Interviewer: The target is a PadR family transcriptional regulator.

Target sequence: MVPGQSQALANLRRGVVEHCILASLRSGERYGFDIARDLEGTLLASAGTLYPLLSRLRKTGLVASSWQESTEGPPRRYYRLTDDGEAALQAFESAWVPFRDAVDAALSDHPTPIDHSTVDHQEEPS

Starting binder: MSESEEILDSLDEKLEITLNEDFADDLSDYRVKVADFMLKNKDNPKSKKNAKRALEFSEEKVKKLKKEPESEENKLKIAHYEYMVKKYKEILGQ

A model of the two together, with the target as the first chain:
Amino acid sequence: MVPGQSQALANLRRGVVEHCILASLRSGERYGFDIARDLEGTLLASAGTLYPLLSRLRKTGLVASSWQESTEGPPRRYYRLTDDGEAALQAFESAWVPFRDAVDAALSDHPTPIDHSTVDHQEEPS
Amino acid sequence: MSESEEILDSLDEKLEITLNEDFADDLSDYRVKVADFMLKNKDNPKSKKNAKRALEFSEEKVKKLKKEPESEENKLKIAHYEYMVKKYKEILGQ
């Protein structure tokens, strides 16, 4: 199987998804299923890919977890953001905005050529 | 062809993740979902095979946890894996 858009997307996701998980925990404790539901389809390929990331975040001290009774079914694990996790998220946010803006600017400066170029010679002042 | 057949094709991989001792506890929600699927498909040989593996894992986990000092969190861990033991036995018809 030859990687293409899938490999590019996987590379883009790597560090970003972990910080989106941290962001999802700012508003309070959550079960892993609820985190997966919010991120699945765009940032996560499947719910099953979330749990190794949560384990890594726990082992590095950025999230903490505890077991909690459930109203339906067995006790399950919930997650919360630690002080170190909040600090890591704030550092990510500080780097992300200028990084995003730089990438967007580069892509906007070199758009894919299209056949309708003759209708686009109007000036675009900033 | 169907969504069930697609999930059955990957069931060994889906279950194996839930049995990794390094992050088994992190997968508590996912383990329940996989077991629910296996119960709905209990006549399939893959469901039976994987339920047998998961039953052994869960029974051993309960034994290990009961040797640890008592705590509220430890009680909840034990309750989770005992629930899974019952679920896997149901899949196996035991």

Designer: All structures and binding outcomes here are computed predictions, and none comes from an assay.

Interviewer: What happens with D26E/H80I?

Designer: The binder's D26, in helix 2, hydrogen-bonds to target S55 and Y79 and forms salt bridges with R58 and R77. Its H80, in helix 4, touches target W67 and hydrogen-bonds to the P75 backbone. Computed binding goes down, and the binder cannot be placed reliably. Longer glutamate may misfit that polar network, and isoleucine has no hydrogen-bonding side chain, but either could be responsible.

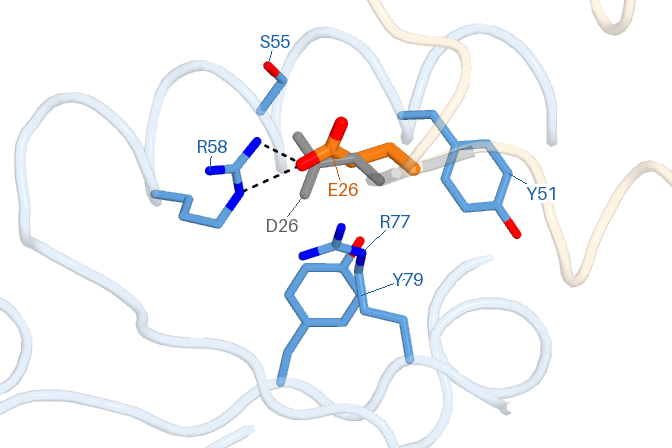
Binder edit D26E near target S55, R58, R77 and Y79, with the old side chain gray, the new one orange and target residues blue. Dashes in these pictures mark polar contacts in a single prediction; only those that persist from model to model count as bonds in the text.

Interviewer: And D29Y/H80N?

Designer: This replaces H80 again, along with the binder's D29 in helix 2, which hydrogen-bonds to the target backbone at G32 and F33 and pairs with R76. Computed binding drops sharply, again with no dependable placement. Tyrosine may be too bulky, though the H80 edit could contribute.

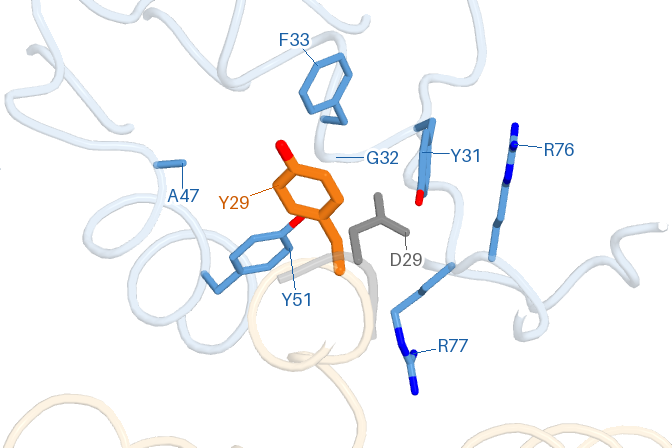
Binder edit D29Y near target Y31, G32, F33 and R76.

Interviewer: What about F23H/A79R?

Designer: The binder's loop residue F23 rests against target S55, and its A79, in helix 4, against P75. The calculation favors this variant, making it the best design so far. H23 only grazes S55, while R79 keeps the P75 contact and adds a salt bridge to target E69. That charge pair may help, but the edits are not separated.

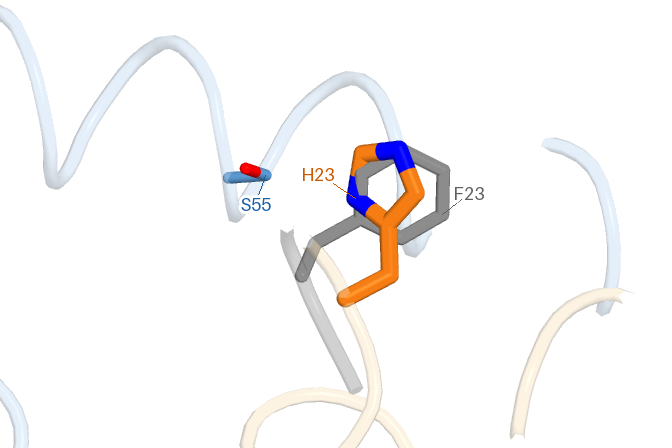
Binder edit F23H beside target S55.

Interviewer: How does K77E compare?

Designer: The binder's K77, in helix 4, lies against target W67. Computed binding is essentially unchanged, so lysine stays. Glutamate touches W67 too, suggesting that the carbon stem matters more than the charge at its tip.

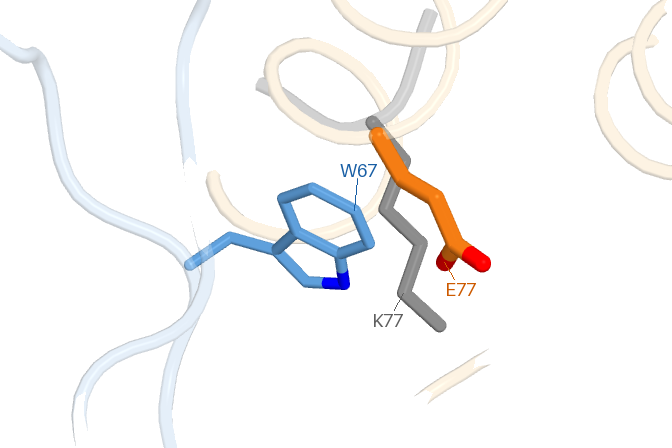
Binder edit K77E beside target W67.

Interviewer: Where does D22E/Y83P lead?

Designer: The binder's loop residue D22 brushes target S55, R58 and K59, while its Y83, in helix 4, meets G73 and P74. The pair is disfavored by the calculation. E22 gains a hydrogen bond to S55 and a salt bridge to K59, but P83 makes no lasting contact, and binder D26 loses its bridge to target R58. Losing the ring and putting proline in a helix may outweigh the gains.

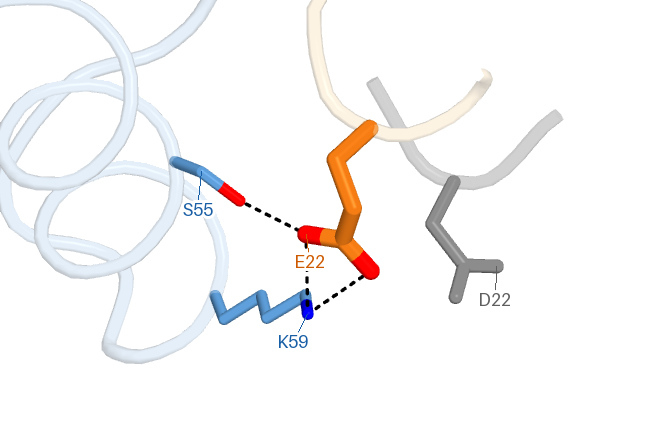
Binder edit D22E near target S55 and K59.

Interviewer: What does D29E do?

Designer: The binder's D29 now touches target R76 and still bonds to the G32 and F33 backbone. Computed binding goes down. Glutamate keeps those contacts and adds others with Y31 and F33, while binder V32 loses touch with target R76. Since the charge is the same, the extra length is the likely problem.

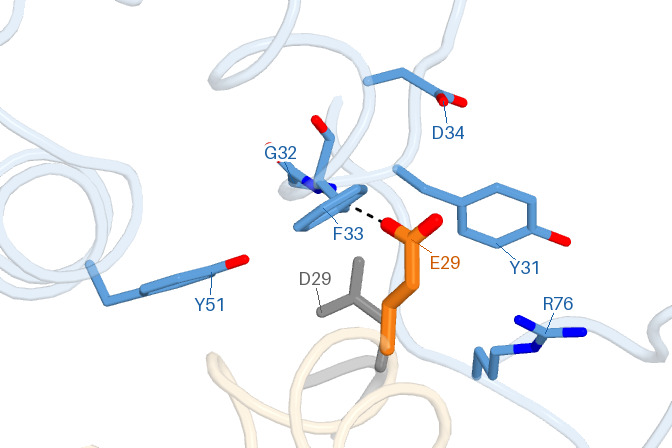
Binder edit D29E near target Y31, G32, F33 and R76.

Interviewer: And D22E/D25W?

Designer: Besides the lightly engaged D22, this changes the binder's D25, in helix 2, which touches target W67 and forms a salt bridge with R77. The calculation strongly disfavors it and finds no trustworthy binding arrangement. A large neutral ring may not fit where aspartate sits, though D22E cannot be cleared.

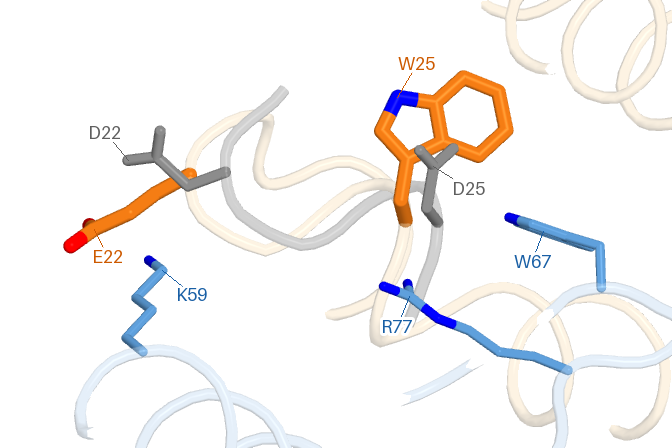
Binder edits D25W and D22E near target K59, W67 and R77.

Interviewer: What comes of D29G?

Designer: It removes the binder side chain that meets target G32, F33 and R76. Computed binding holds about level, and aspartate stays. Glycine only skims R76, so the lost hydrogen bonds seem to bring little net benefit, perhaps because shedding water from aspartate is costly.

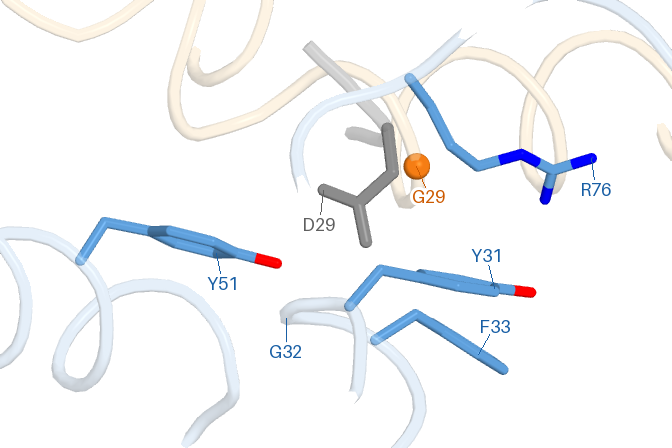
Binder edit D29G near target G32, F33 and R76.

Interviewer: How about L76A?

Designer: The binder's L76, in helix 4, nestles against target W67, E69 and P75. With alanine, computed binding falls. It still reaches W67 and P75 but not E69, and binder S28 loses its hydrogen bond to the target's R77 backbone. A lone methyl group may fill this space too poorly.

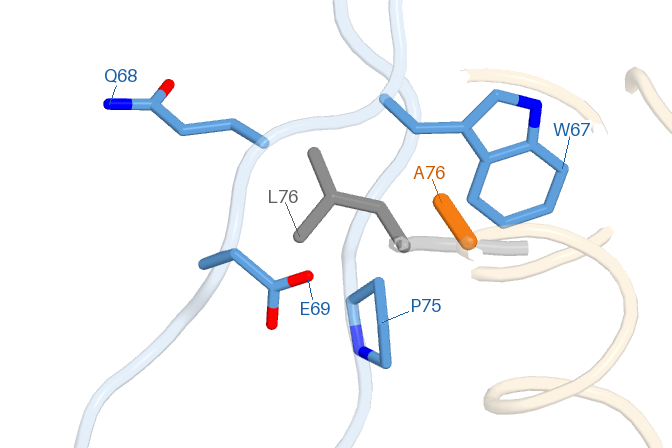
Binder edit L76A near target W67, E69 and P75.

Interviewer: And D29T?

Designer: This again replaces the binder aspartate bonded to the target's G32 and F33 backbone. The calculation shows no real preference, so the edit is dropped. Threonine touches target Y31, F33 and R76 without those bonds, suggesting that a compact neutral residue serves equally well.

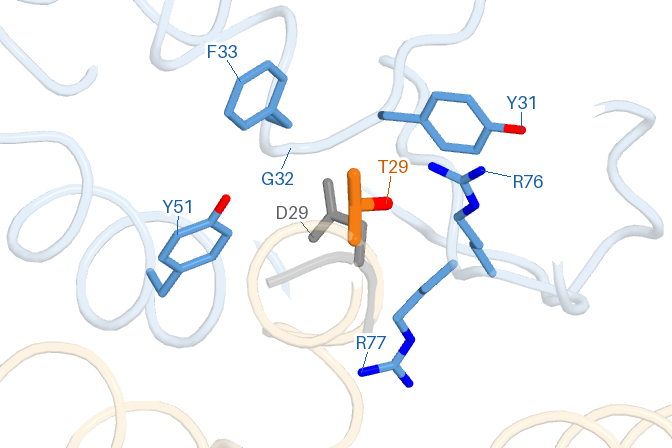
Binder edit D29T near target Y31, F33 and R76.

Interviewer: What happens with L27V/K33H?

Designer: Both sit in the binder's helix 2. L27 leans on target Y51, while K33 touches target F33 and lies near the likewise positive R76. Computed binding goes up, and this becomes the best design so far. V27 and H33 keep the aromatic contacts. Mostly neutral histidine may relieve repulsion from R76, although valine could also contribute.

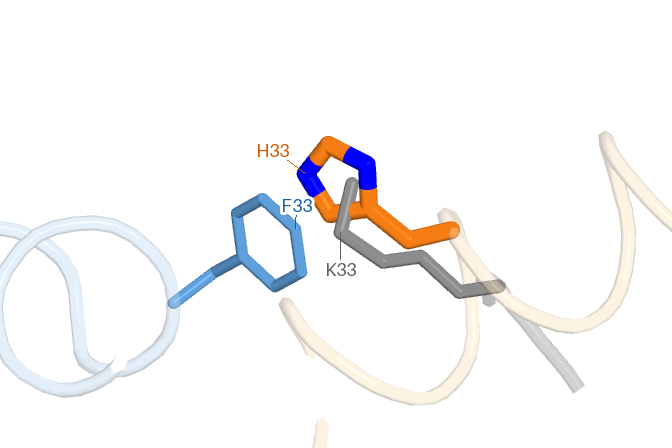
Binder edit K33H beside target F33.

Interviewer: What does D29G do in this background?

Designer: Here the binder's D29 contacts target Y31, F33 and R76 and hydrogen-bonds to the F33 backbone. Computed binding rises greatly, so D29G joins the best design so far. Glycine hardly reaches Y31 and F33, but the interface rearranges. Binder I17 gains contact with target A47, and target R77 trades its salt bridges with binder D25 and D26 for one with E73. Removing the side chain may let the binder settle better. The same edit was neutral earlier, so its benefit appears to depend on V27, H33 or both.

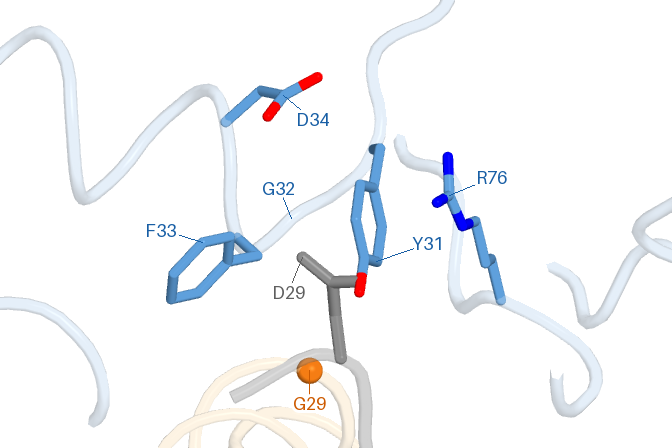
Binder edit D29G near target Y31, F33 and R76.

Interviewer: What about I17F?

Designer: The binder's I17, in helix 1, sits against target A47 and G48. The calculation disfavors phenylalanine. Its ring meets target Y51 and P52 instead, and binder Y30 loses contact with target F33. It is probably too large for isoleucine's place.

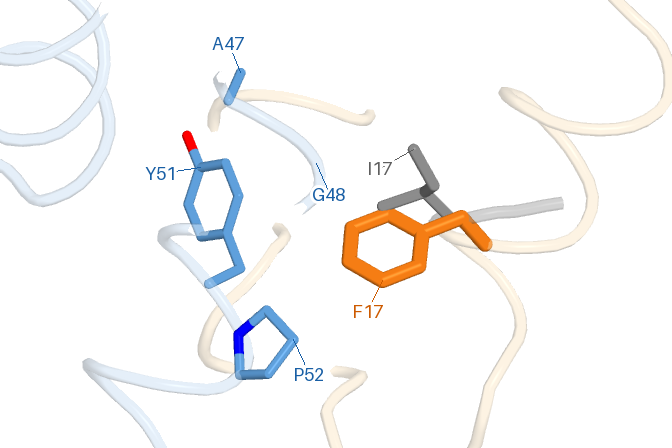
Binder edit I17F near target A47, G48, Y51 and P52.

Interviewer: And L76P?

Designer: The binder's L76 now touches target W67, Q68, E69 and P75. Computed binding barely moves, and leucine stays. Proline retains W67 and P75, just as alanine did, so contacts alone do not explain their different outcomes. Its ring may fill more space, though the surrounding design has also changed.

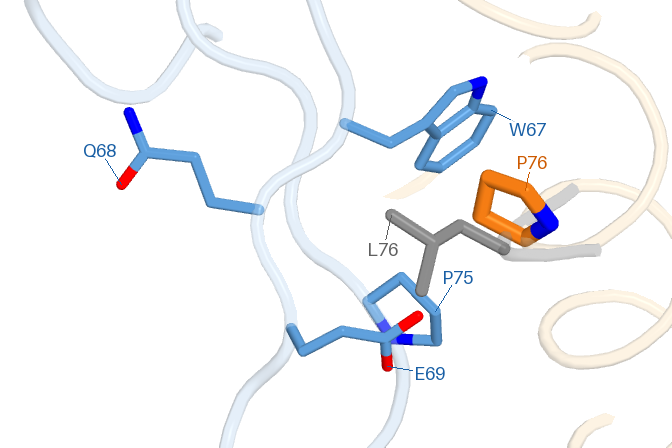
Binder edit L76P near target W67, Q68, E69 and P75.

Interviewer: How does Y30H/R79M fare?

Designer: The binder's Y30, in helix 2, contacts target F33, A47 and Y51, and its R79 meets E69 and P75. Computed binding is about the same, so neither edit is kept. H30 retains only Y51 and M79 only P75, while binder D26 regains its bridge to target R77. That may compensate, and the E69 salt bridge looks dispensable in this combination.

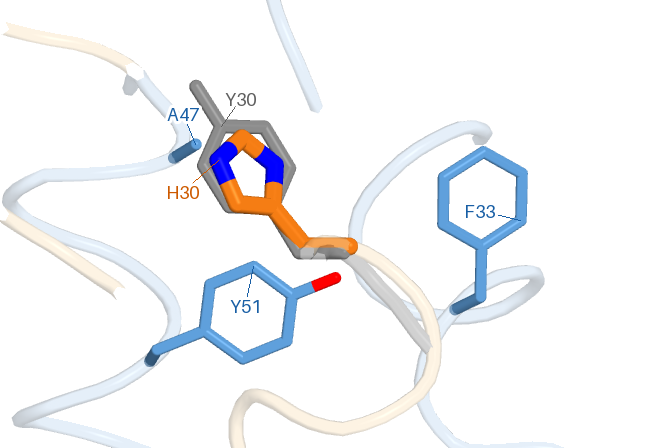
Binder edit Y30H near target F33, A47 and Y51.

Interviewer: And D22Q/L76H?

Designer: The binder's D22 lies at the fringe of target S55, R58 and K59, and its L76 spans W67, Q68, E69 and P75. The calculation rates the variant about equal, and it is set aside. Q22 makes a backbone hydrogen bond with K59. H76 touches W67 and P75 and hydrogen-bonds to E69, but binder D25 and E73 no longer rest against W67. Gains and losses may cancel.

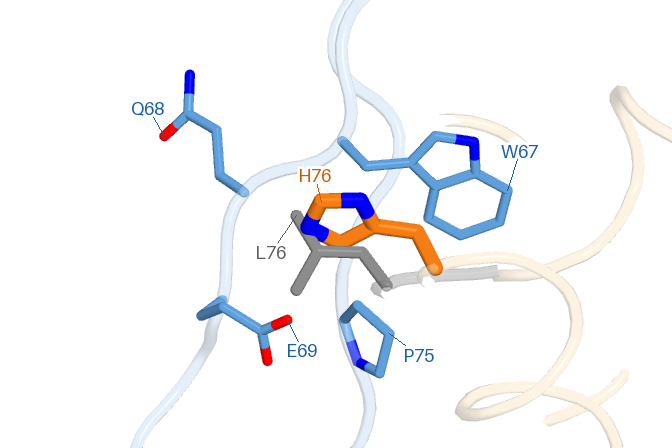
Binder edit L76H near target W67, Q68, E69 and P75.

Interviewer: Which design comes out best overall?

Designer: The one carrying F23H/L27V/D29G/K33H/A79R. Its computed binding is far above the start's, and its interface is confidently predicted.

Final binder: MSESEEILDSLDEKLEITLNEDHADDVSGYRVHVADFMLKNKDNPKSKKNAKRALEFSEEKVKKLKKEPESEENKLKIRHYEYMVKKYKEILGQ

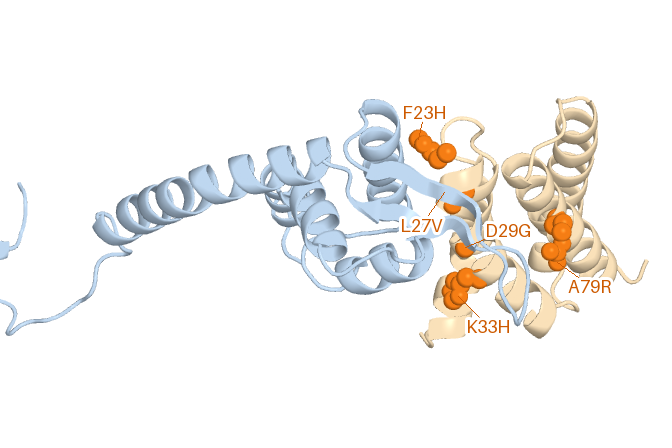
The whole final complex, with the target pale blue, the binder pale orange and side chains that differ from the start as orange spheres.

Interviewer: So what does this target want from a binder?

Designer: The predictions favor an interface carried mainly by helices 2 and 4. In helix 2, binder D26 supplies a short acid for target S55, R58 and Y79, while V27, Y30 and H33 cover target Y51 and F33. Binder D25, S28, E73, L76, K77 and H80 gather around target W67, and R79 and Y83 meet target P75 and P74.

On the binder, the clearest preference is for a small residue at 29, ideally glycine alongside V27 and H33. Position 17 favors isoleucine over phenylalanine against target A47 and G48. Position 76 seems to need more bulk than alanine, and 77 accepts either charge. H23 and R79 are favored as a pair.

The calculations argue against lengthening residue 29 and, less certainly because the edits came in pairs, against D26E, D25W, Y83P or replacing H80. Extra contacts alone do not ensure better predicted binding, and a neutral edit can become valuable once its neighbors change.